Substitutions in a nanobody against a DJ-1/PfpI family protein

The target is a bacterial protein of the DJ-1/PfpI family, possibly a single domain of it. All structures and effects here are computed, and none has been confirmed by experiment.

Target sequence: MRAGDFDAVFYPGGHGPLWDLAEDAQSIALIEKTFAAKKPPALVCHAPGVLRHAKAPGGEPLVKGRKVTGFTNSEEEGVQLTQVVPFLVEDMLKTNGGEYPKGADWAPFVLTDGALVTGQNPASSEPAAKAMLQLLG

Starting nanobody: QVQLQESGGGLVQPGGSLRLSCAASGDISDIIYAGWYRQSPGKQRELVATIDLGGSPFHVYSVKGRFTISRENAKNAWYLQMNSLKPEDTGVYYCHAIYYGGGKSWGQGTQVTVSS

Here is the predicted structure of the unmutated complex.
Amino acid sequence: MRAGDFDAVFYPGGHGPLWDLAEDAQSIALIEKTFAAKKPPALVCHAPGVLRHAKAPGGEPLVKGRKVTGFTNSEEEGVQLTQVVPFLVEDMLKTNGGEYPKGADWAPFVLTDGALVTGQNPASSEPAAKAMLQLLG
Amino acid sequence: QVQLQESGGGLVQPGGSLRLSCAASGDISDIIYAGWYRQSPGKQRELVATIDLGGSPFHVYSVKGRFTISRENAKNAWYLQMNSLKPEDTGVYYCHAIYYGGGKSWGQGTQVTVSS
């Protein structure tokens, strides 16, 4: 996946970002800029993993204190990739201080915190997109 | 719940290609993750690739760059294009589905043999 392949408006997910985008300095800088501009992307499934190393201006994790969700530990176990992925999205968000609610596995679950929209799993993609469009007005 | 049937397996020489198909007996729009697993002789069944509802694929490291999963909702099917096959890829390949609400189903398997 190349840096130009992701949309600053909506990140639909997939496992790939856990290995490349989460660790890529250009991606991290872009994420930080979108949050500073108060236009964060919508992030679904594993896409919240791109926030792993992103920082607020004061140096603390960007997700700290924000309502945020993403692919759950039990969903990762359900696809049998717990031992394969470099980190678990649920654990990462909690460890970085995010307020992490979740719904039932494989059911739609979308969360809005100001302009930030996150969705738990691929079933959440359409509702997350709708929520983002409603915020743009 | 749909029934899943694999096809496209067979005998092929190293370096060859095969395309596996998973046909579902009905609409697959409720399938959140469509996947392929394989079981090599004497080993446990392991994930090969998945593709989610939105078409986002994932391939395990051992097949990345050689295998490509794809999904055609209009045909109620998904596929595994297998290129540059190696003897280590020999095994029974199963398609697998995870549905809205957490239900799961498996196909019966198709044999892939990569041998000189």
């Amino acid at each position: 996946m190349r840096a130009g392949d992701f949309d600053a408006v909506f990140y639909p997910g997939g496992h790939g970002p856990l290995w490349d985008l989460a660790e890529d300095a250009q991606s991290i800088a872009l994420i930080e800029k979108t949050f500073a501009a108060k236009k964060p992307p919508a992030l679904v499934c594993h896409a919240p993993g791109v926030l792993r190393h992103a920082k607020a201006p004061g140096g603390e994790p960007l997700v700290k204190g924000r309502k945020v969700t993403g692919f759950t530990n039990s969903e990762e176990e359900g696809v049998q990739l717990t031992q394969v992925v470099p980190f678990l999205v649920e654990d990462m968000l909690k460890t970085n201080g995010g307020e992490y609610p979740k719904g039932a596995d494989w059911a739609p679950f979308v969360l809005t915190d100001g302009a930030l929209v996150t969705g738990q799993n691929p079933a959440s993609s359409e509702p997350a997109a709708k929520a983002m469009l409603q915020l743009l007005g | 719940q749909v029934q899943l049937q694999e096809s496209g397996g067979g005998l092929v020489q190293p370096g060859g290609s095969l395309r596996l198909s998973c046909a579902a007996s009905g609409d697959i729009s409720d399938i959140i993750y469509a996947g392929w697993y394989r079981q090599s002789p004497g080993k446990q069944r392991e994930l090969v690739a998945t593709i989610d509802l939105g078409g986002s694929p994932f391939h395990v490291y051992s097949v990345k760059g050689r295998f490509t999963i794809s999904r055609e909702n209009a045909k109620n099917a998904w596929y595994l294009q297998m290129n540059s096959l190696k003897p280590e890829d020999t095994g029974v390949y199963y398609c697998h589905a995870i549905y809205y609400g957490g239900g799961k189903s498996w196909g019966q398997g198709t044999q892939v043999t990569v041998s000189s």

Residues are numbered sequentially along each chain, without an antibody numbering scheme. The site combines helical residues of the target, including H15, W19, V79, P122 and A123, with loop residues such as F71, Q80, L81, W106 and P108. The nanobody meets this largely nonpolar surface with all three CDR loops and with framework residues Y37 and L47.

Round 1 tries Y33→T in CDR1, and computed binding goes down. The tyrosine packs against target F71, V79, W106 and P122, whereas the threonine variant has no reliable pose. A short side chain probably cannot span that hydrophobic patch.

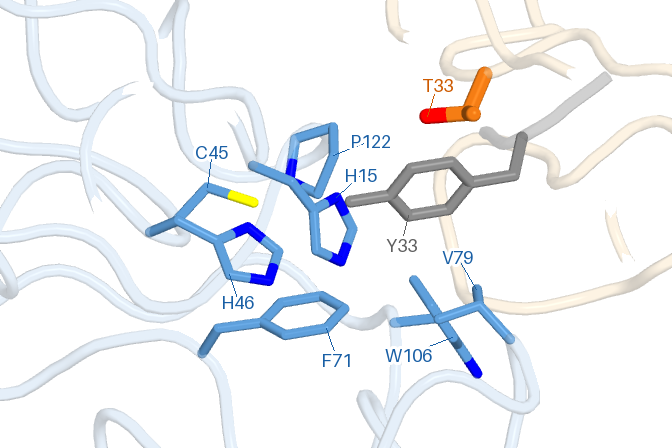
Y33→T near target F71, V79, W106 and P122, with the old side chain gray, the new one orange and target residues blue. These views use one predicted model apiece and draw its polar contacts as dashes; the text counts only contacts that most of the models share.

In round 2, Y99→F in CDR3 leaves the prediction about level. Either ring only grazes target W106, so the hydroxyl seems dispensable. The starting design stays.

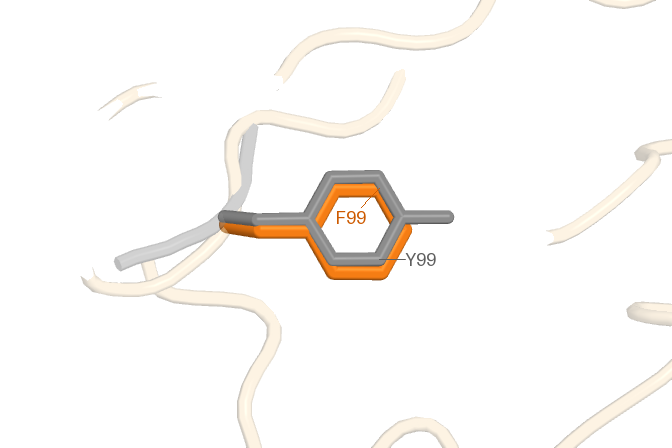
Y99→F, with no target residue close enough to draw.

Round 3 tests Y99→V, which is predicted to bind worse and cannot be placed with confidence. Tyrosine's faint contact with target W106 does not explain this. The ring may support the nanobody's own loop.

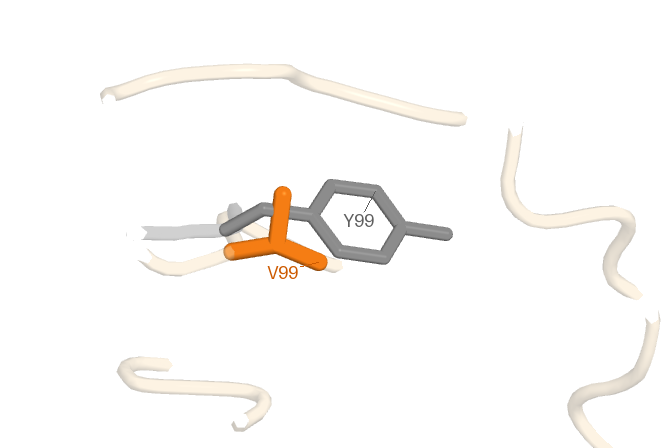
Y99→V, with no target residue in drawing range.

With F58→W in CDR2, round 4 comes out behind in the prediction. Phenylalanine sits against target H15, W19 and L81, while the variant's pose is uncertain. The larger indole may fit poorly there.

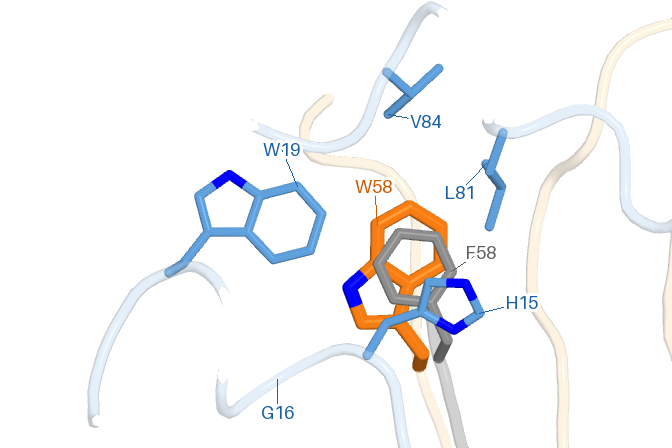
F58→W among target H15, W19, L81 and V84.

Round 5 makes Y100→M in CDR3, and the modelled interface improves greatly. Methionine packs against target P108 and A123 just as tyrosine does, and nanobody I32 gains a contact with target N121. A slimmer, flexible side chain may let the neighbouring loops settle more closely. This becomes the best design so far.

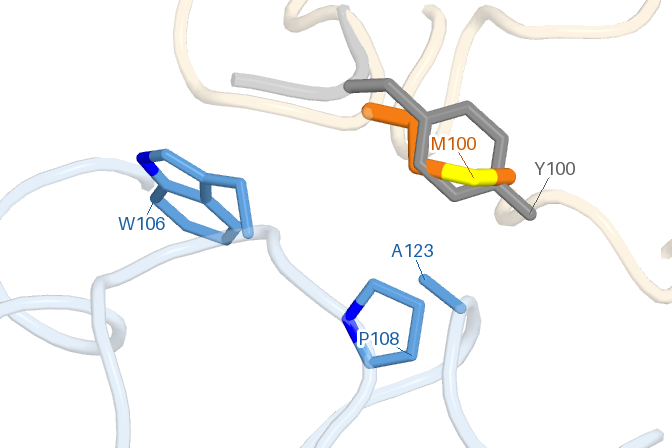
Y100→M beside target W106, P108 and A123.

Round 6 adds G101→Y in CDR3, and computed binding goes up. The backbone hydrogen bond to target W106 persists, and the new ring lies against target A107 and P108. It plausibly covers nonpolar surface that glycine leaves bare. Y101 is carried forward with M100.

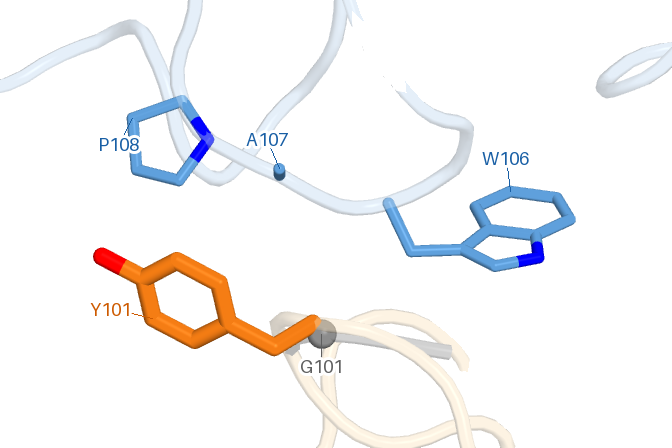
G101→Y beside target W106, A107 and P108.

Round 7 pairs Y33→R with Y101→V and falls far behind the best design so far in the prediction. No dependable pose emerges. One substitution puts a charge where a ring meets target F71, V79, W106 and P122, and the other removes the ring on A107 and P108. Either could be responsible.

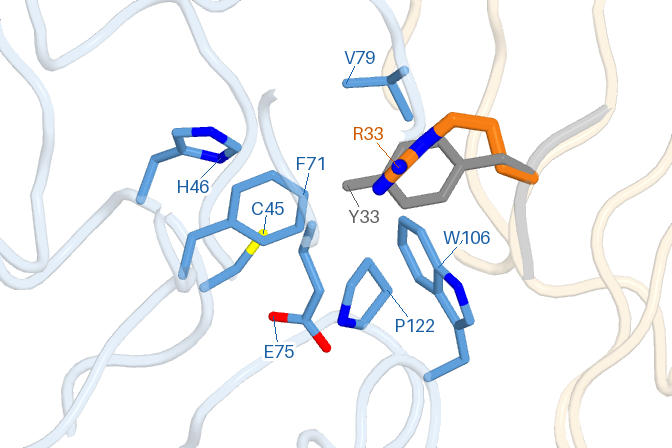
Y33→R, laid onto the earlier pose, near target F71, V79, W106 and P122.

In round 8, Y101→W sends computed binding sharply down. Tyrosine's backbone bond to target W106 and its packing on A107 and P108 have no trustworthy counterpart in the variant. Since both glycine and tyrosine are accommodated, tryptophan may simply be too bulky.

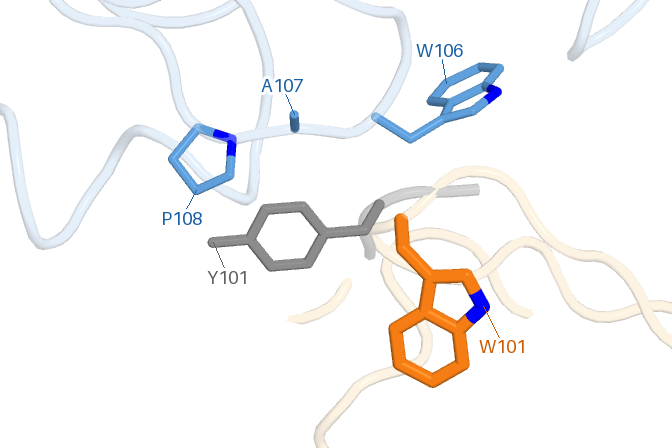
Y101→W, laid onto the earlier pose, near target W106, A107 and P108.

Round 9 brings I32→R to CDR1, and the modelled interface deteriorates badly. Isoleucine nestles against target W106, N121, P122 and A123, but with arginine the pose is unresolved. A long, charged side chain probably suits this mostly nonpolar spot poorly.

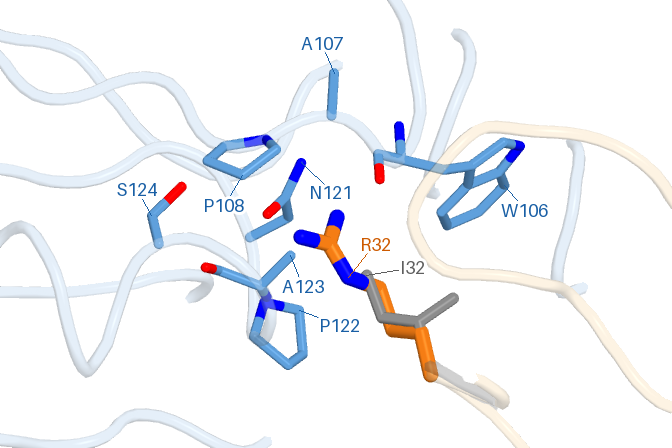
I32→R, laid onto the earlier pose, near target W106, N121, P122 and A123.

Round 10 combines Y33→R with Y101→D and is predicted to bind much worse. Charges replace the rings that meet the target's F71 patch and its A107–P108 stretch, and the placement is again unreliable. Burying charge is costly, though the two effects cannot be separated.

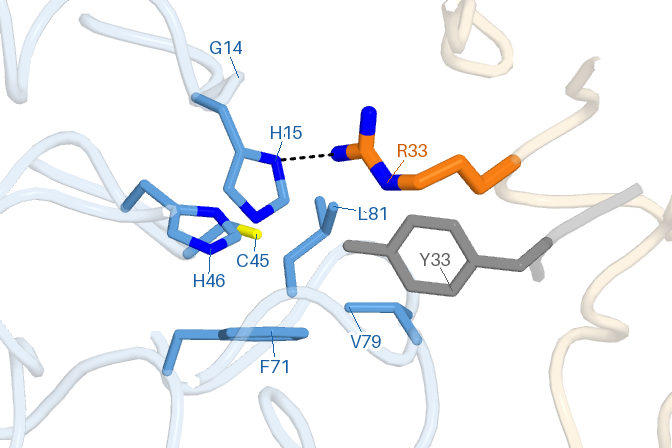
Y33→R near target H15, H46, F71, V79 and L81.

In round 11, I32→V together with K104→R in CDR3 comes out ahead in the prediction. Valine keeps the contact with target P122 but gives up W106, N121 and A123. Arginine hydrogen-bonds to the backbone of target G78, whereas lysine has no lasting contact. That bond is a plausible source of the gain, but neither substitution is tested alone. Both join M100 and Y101 in the best design so far.

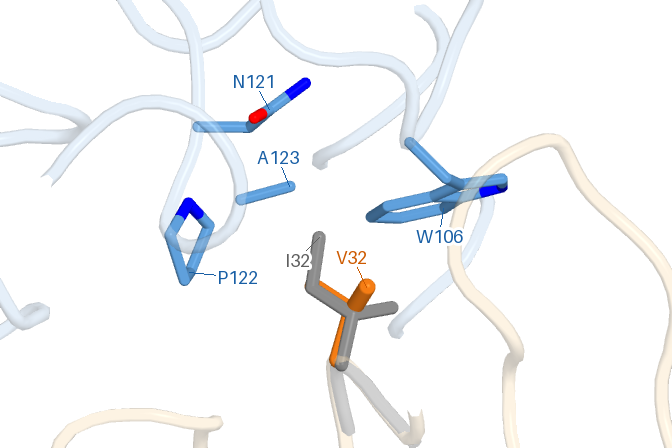
I32→V near target W106, N121, P122 and A123.

Round 12 tries G55→Y in CDR2 with G103→A in CDR3, and computed binding drops. Neither position holds a steady target contact before or after, so the contacts offer no explanation. One or both loops may need glycine's backbone freedom.

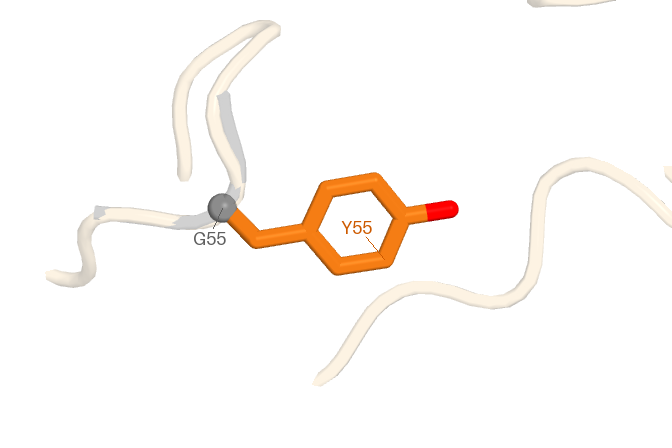
G55→Y, with no target residue near enough to show.

Y99→W in round 13 makes no appreciable difference to the prediction and is not kept. Tryptophan, like tyrosine, just brushes target W106. Aromatic rings appear interchangeable here.

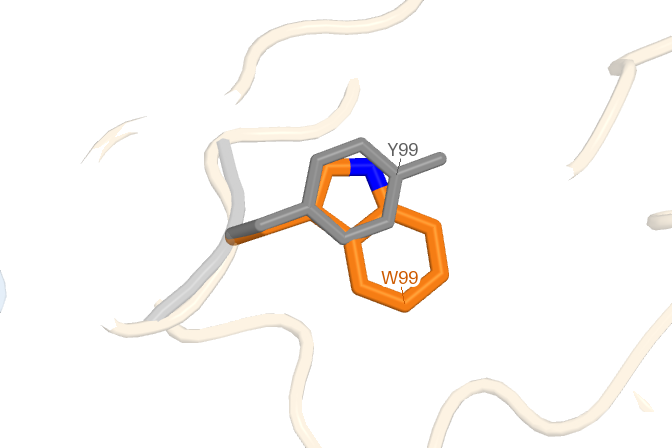
Y99→W, with no target residue within drawing distance.

Round 14 tests F58→L, and the modelled interface deteriorates severely, leaving the pose in doubt. Leucine is hydrophobic but lacks the flat ring that rests against target H15, W19 and L81, which suggests that shape matters.

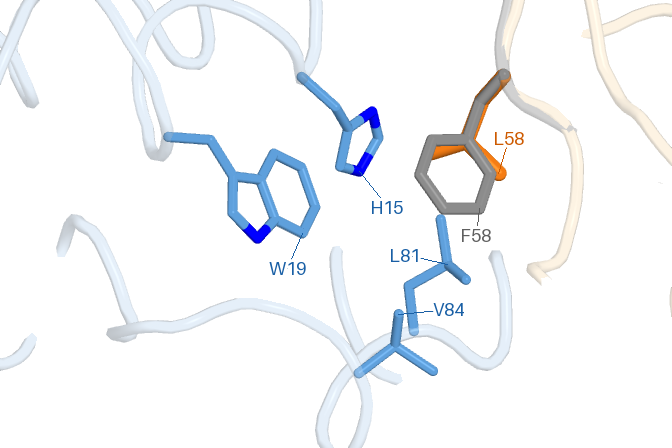
F58→L, laid onto the earlier pose, among target H15, W19, L81 and V84.

Round 15, with F58→I, is predicted to bind far worse. Isoleucine still reaches target H15, W19 and L81, but contacts shift elsewhere. Nanobody Y33 trades target F71 and P122 for H15, and nanobody D52 loses P122, while nanobody L47 and I98 pick up target Q80 and V79 respectively. Phenylalanine may therefore help seat the rest of the interface.

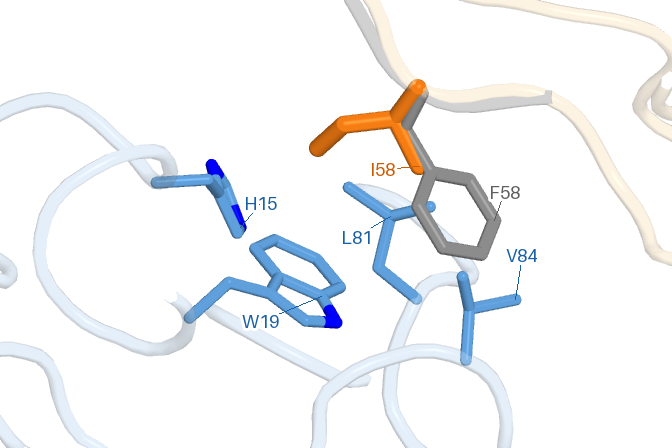
F58→I, with the old binder laid onto the new pose, among target H15, W19, L81 and V84.

In round 16, I98→V in CDR3 lowers computed binding steeply. Both residues pack against target W106, so the contacts alone do not account for the loss. Removing one methyl group may loosen a snug fit.

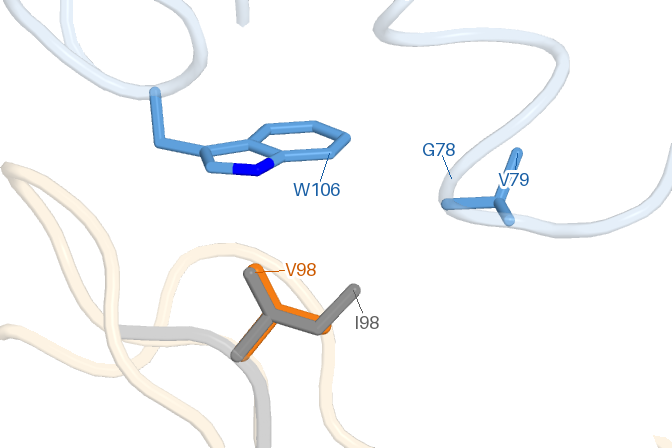
I98→V near target G78, V79 and W106.

Round 17 makes R104→N and comes out far behind in the prediction. Asparagine also hydrogen-bonds to the backbone of target G78 and additionally touches V79, but the nanobody adopts a different pose. Arginine's length may allow the bond without displacing the binder.

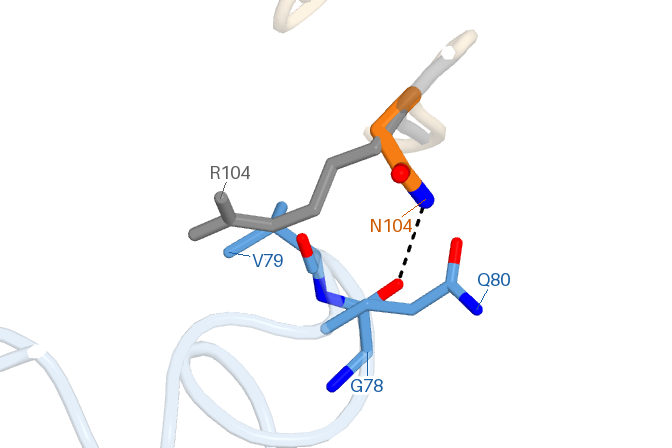
R104→N, with the old binder laid onto the new pose, near target G78, V79 and Q80.

Round 18 joins S56→L in CDR2 with Y99→W, and computed binding is essentially unchanged. Serine skims target G13 and G14, whereas leucine packs against P12 and G13. Position 99 still only grazes target W106. As Y99→W is neutral alone, the added leucine packing seems to bring little, and neither substitution is kept.

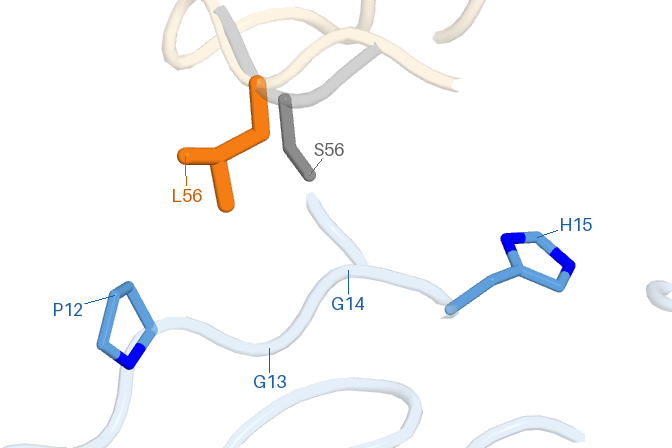
S56→L beside target P12, G13, G14 and H15.

The best design overall is that of round 11, carrying I32→V, Y100→M, G101→Y and K104→R. It is predicted to bind far better than the start, with a confidently modelled interface.

Final nanobody: QVQLQESGGGLVQPGGSLRLSCAASGDISDIVYAGWYRQSPGKQRELVATIDLGGSPFHVYSVKGRFTISRENAKNAWYLQMNSLKPEDTGVYYCHAIYMYGGRSWGQGTQVTVSS

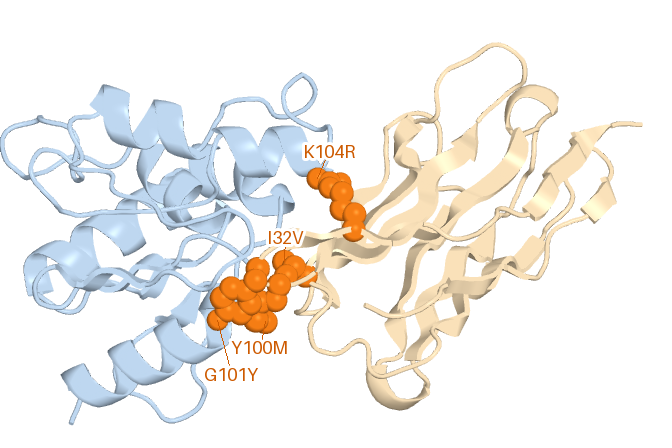
The final complex, with the target pale blue, the nanobody pale orange and side chains that differ from the start as orange spheres.

Against this target, the predictions favor closely fitted hydrophobic side chains. In the nanobody, that means tyrosine at 33 against target F71, V79, W106 and P122, phenylalanine at 58 against target H15, W19 and L81, and isoleucine at 98 against target W106. They also favor flexible methionine at 100 on target P108 and A123, and tyrosine at 101, which adds packing on target A107 and P108 to a backbone bond with W106. A compact aliphatic residue at 32 fares well alongside arginine at 104, which reaches the backbone of target G78. Nanobody position 99 accepts any of the aromatics tried. Nanobody Y37, L47, D52 and L53 also contact the target but are untested.

The predictions argue against charges on the nonpolar core, tryptophan at nanobody positions 58 and 101, the smaller side chains tried at 33, 58, 98, 99 and 104, and replacing the glycines at 55 and 103 together. They appear to reward fit more than added contacts, since a substitution can keep all its partners and still lower computed binding sharply.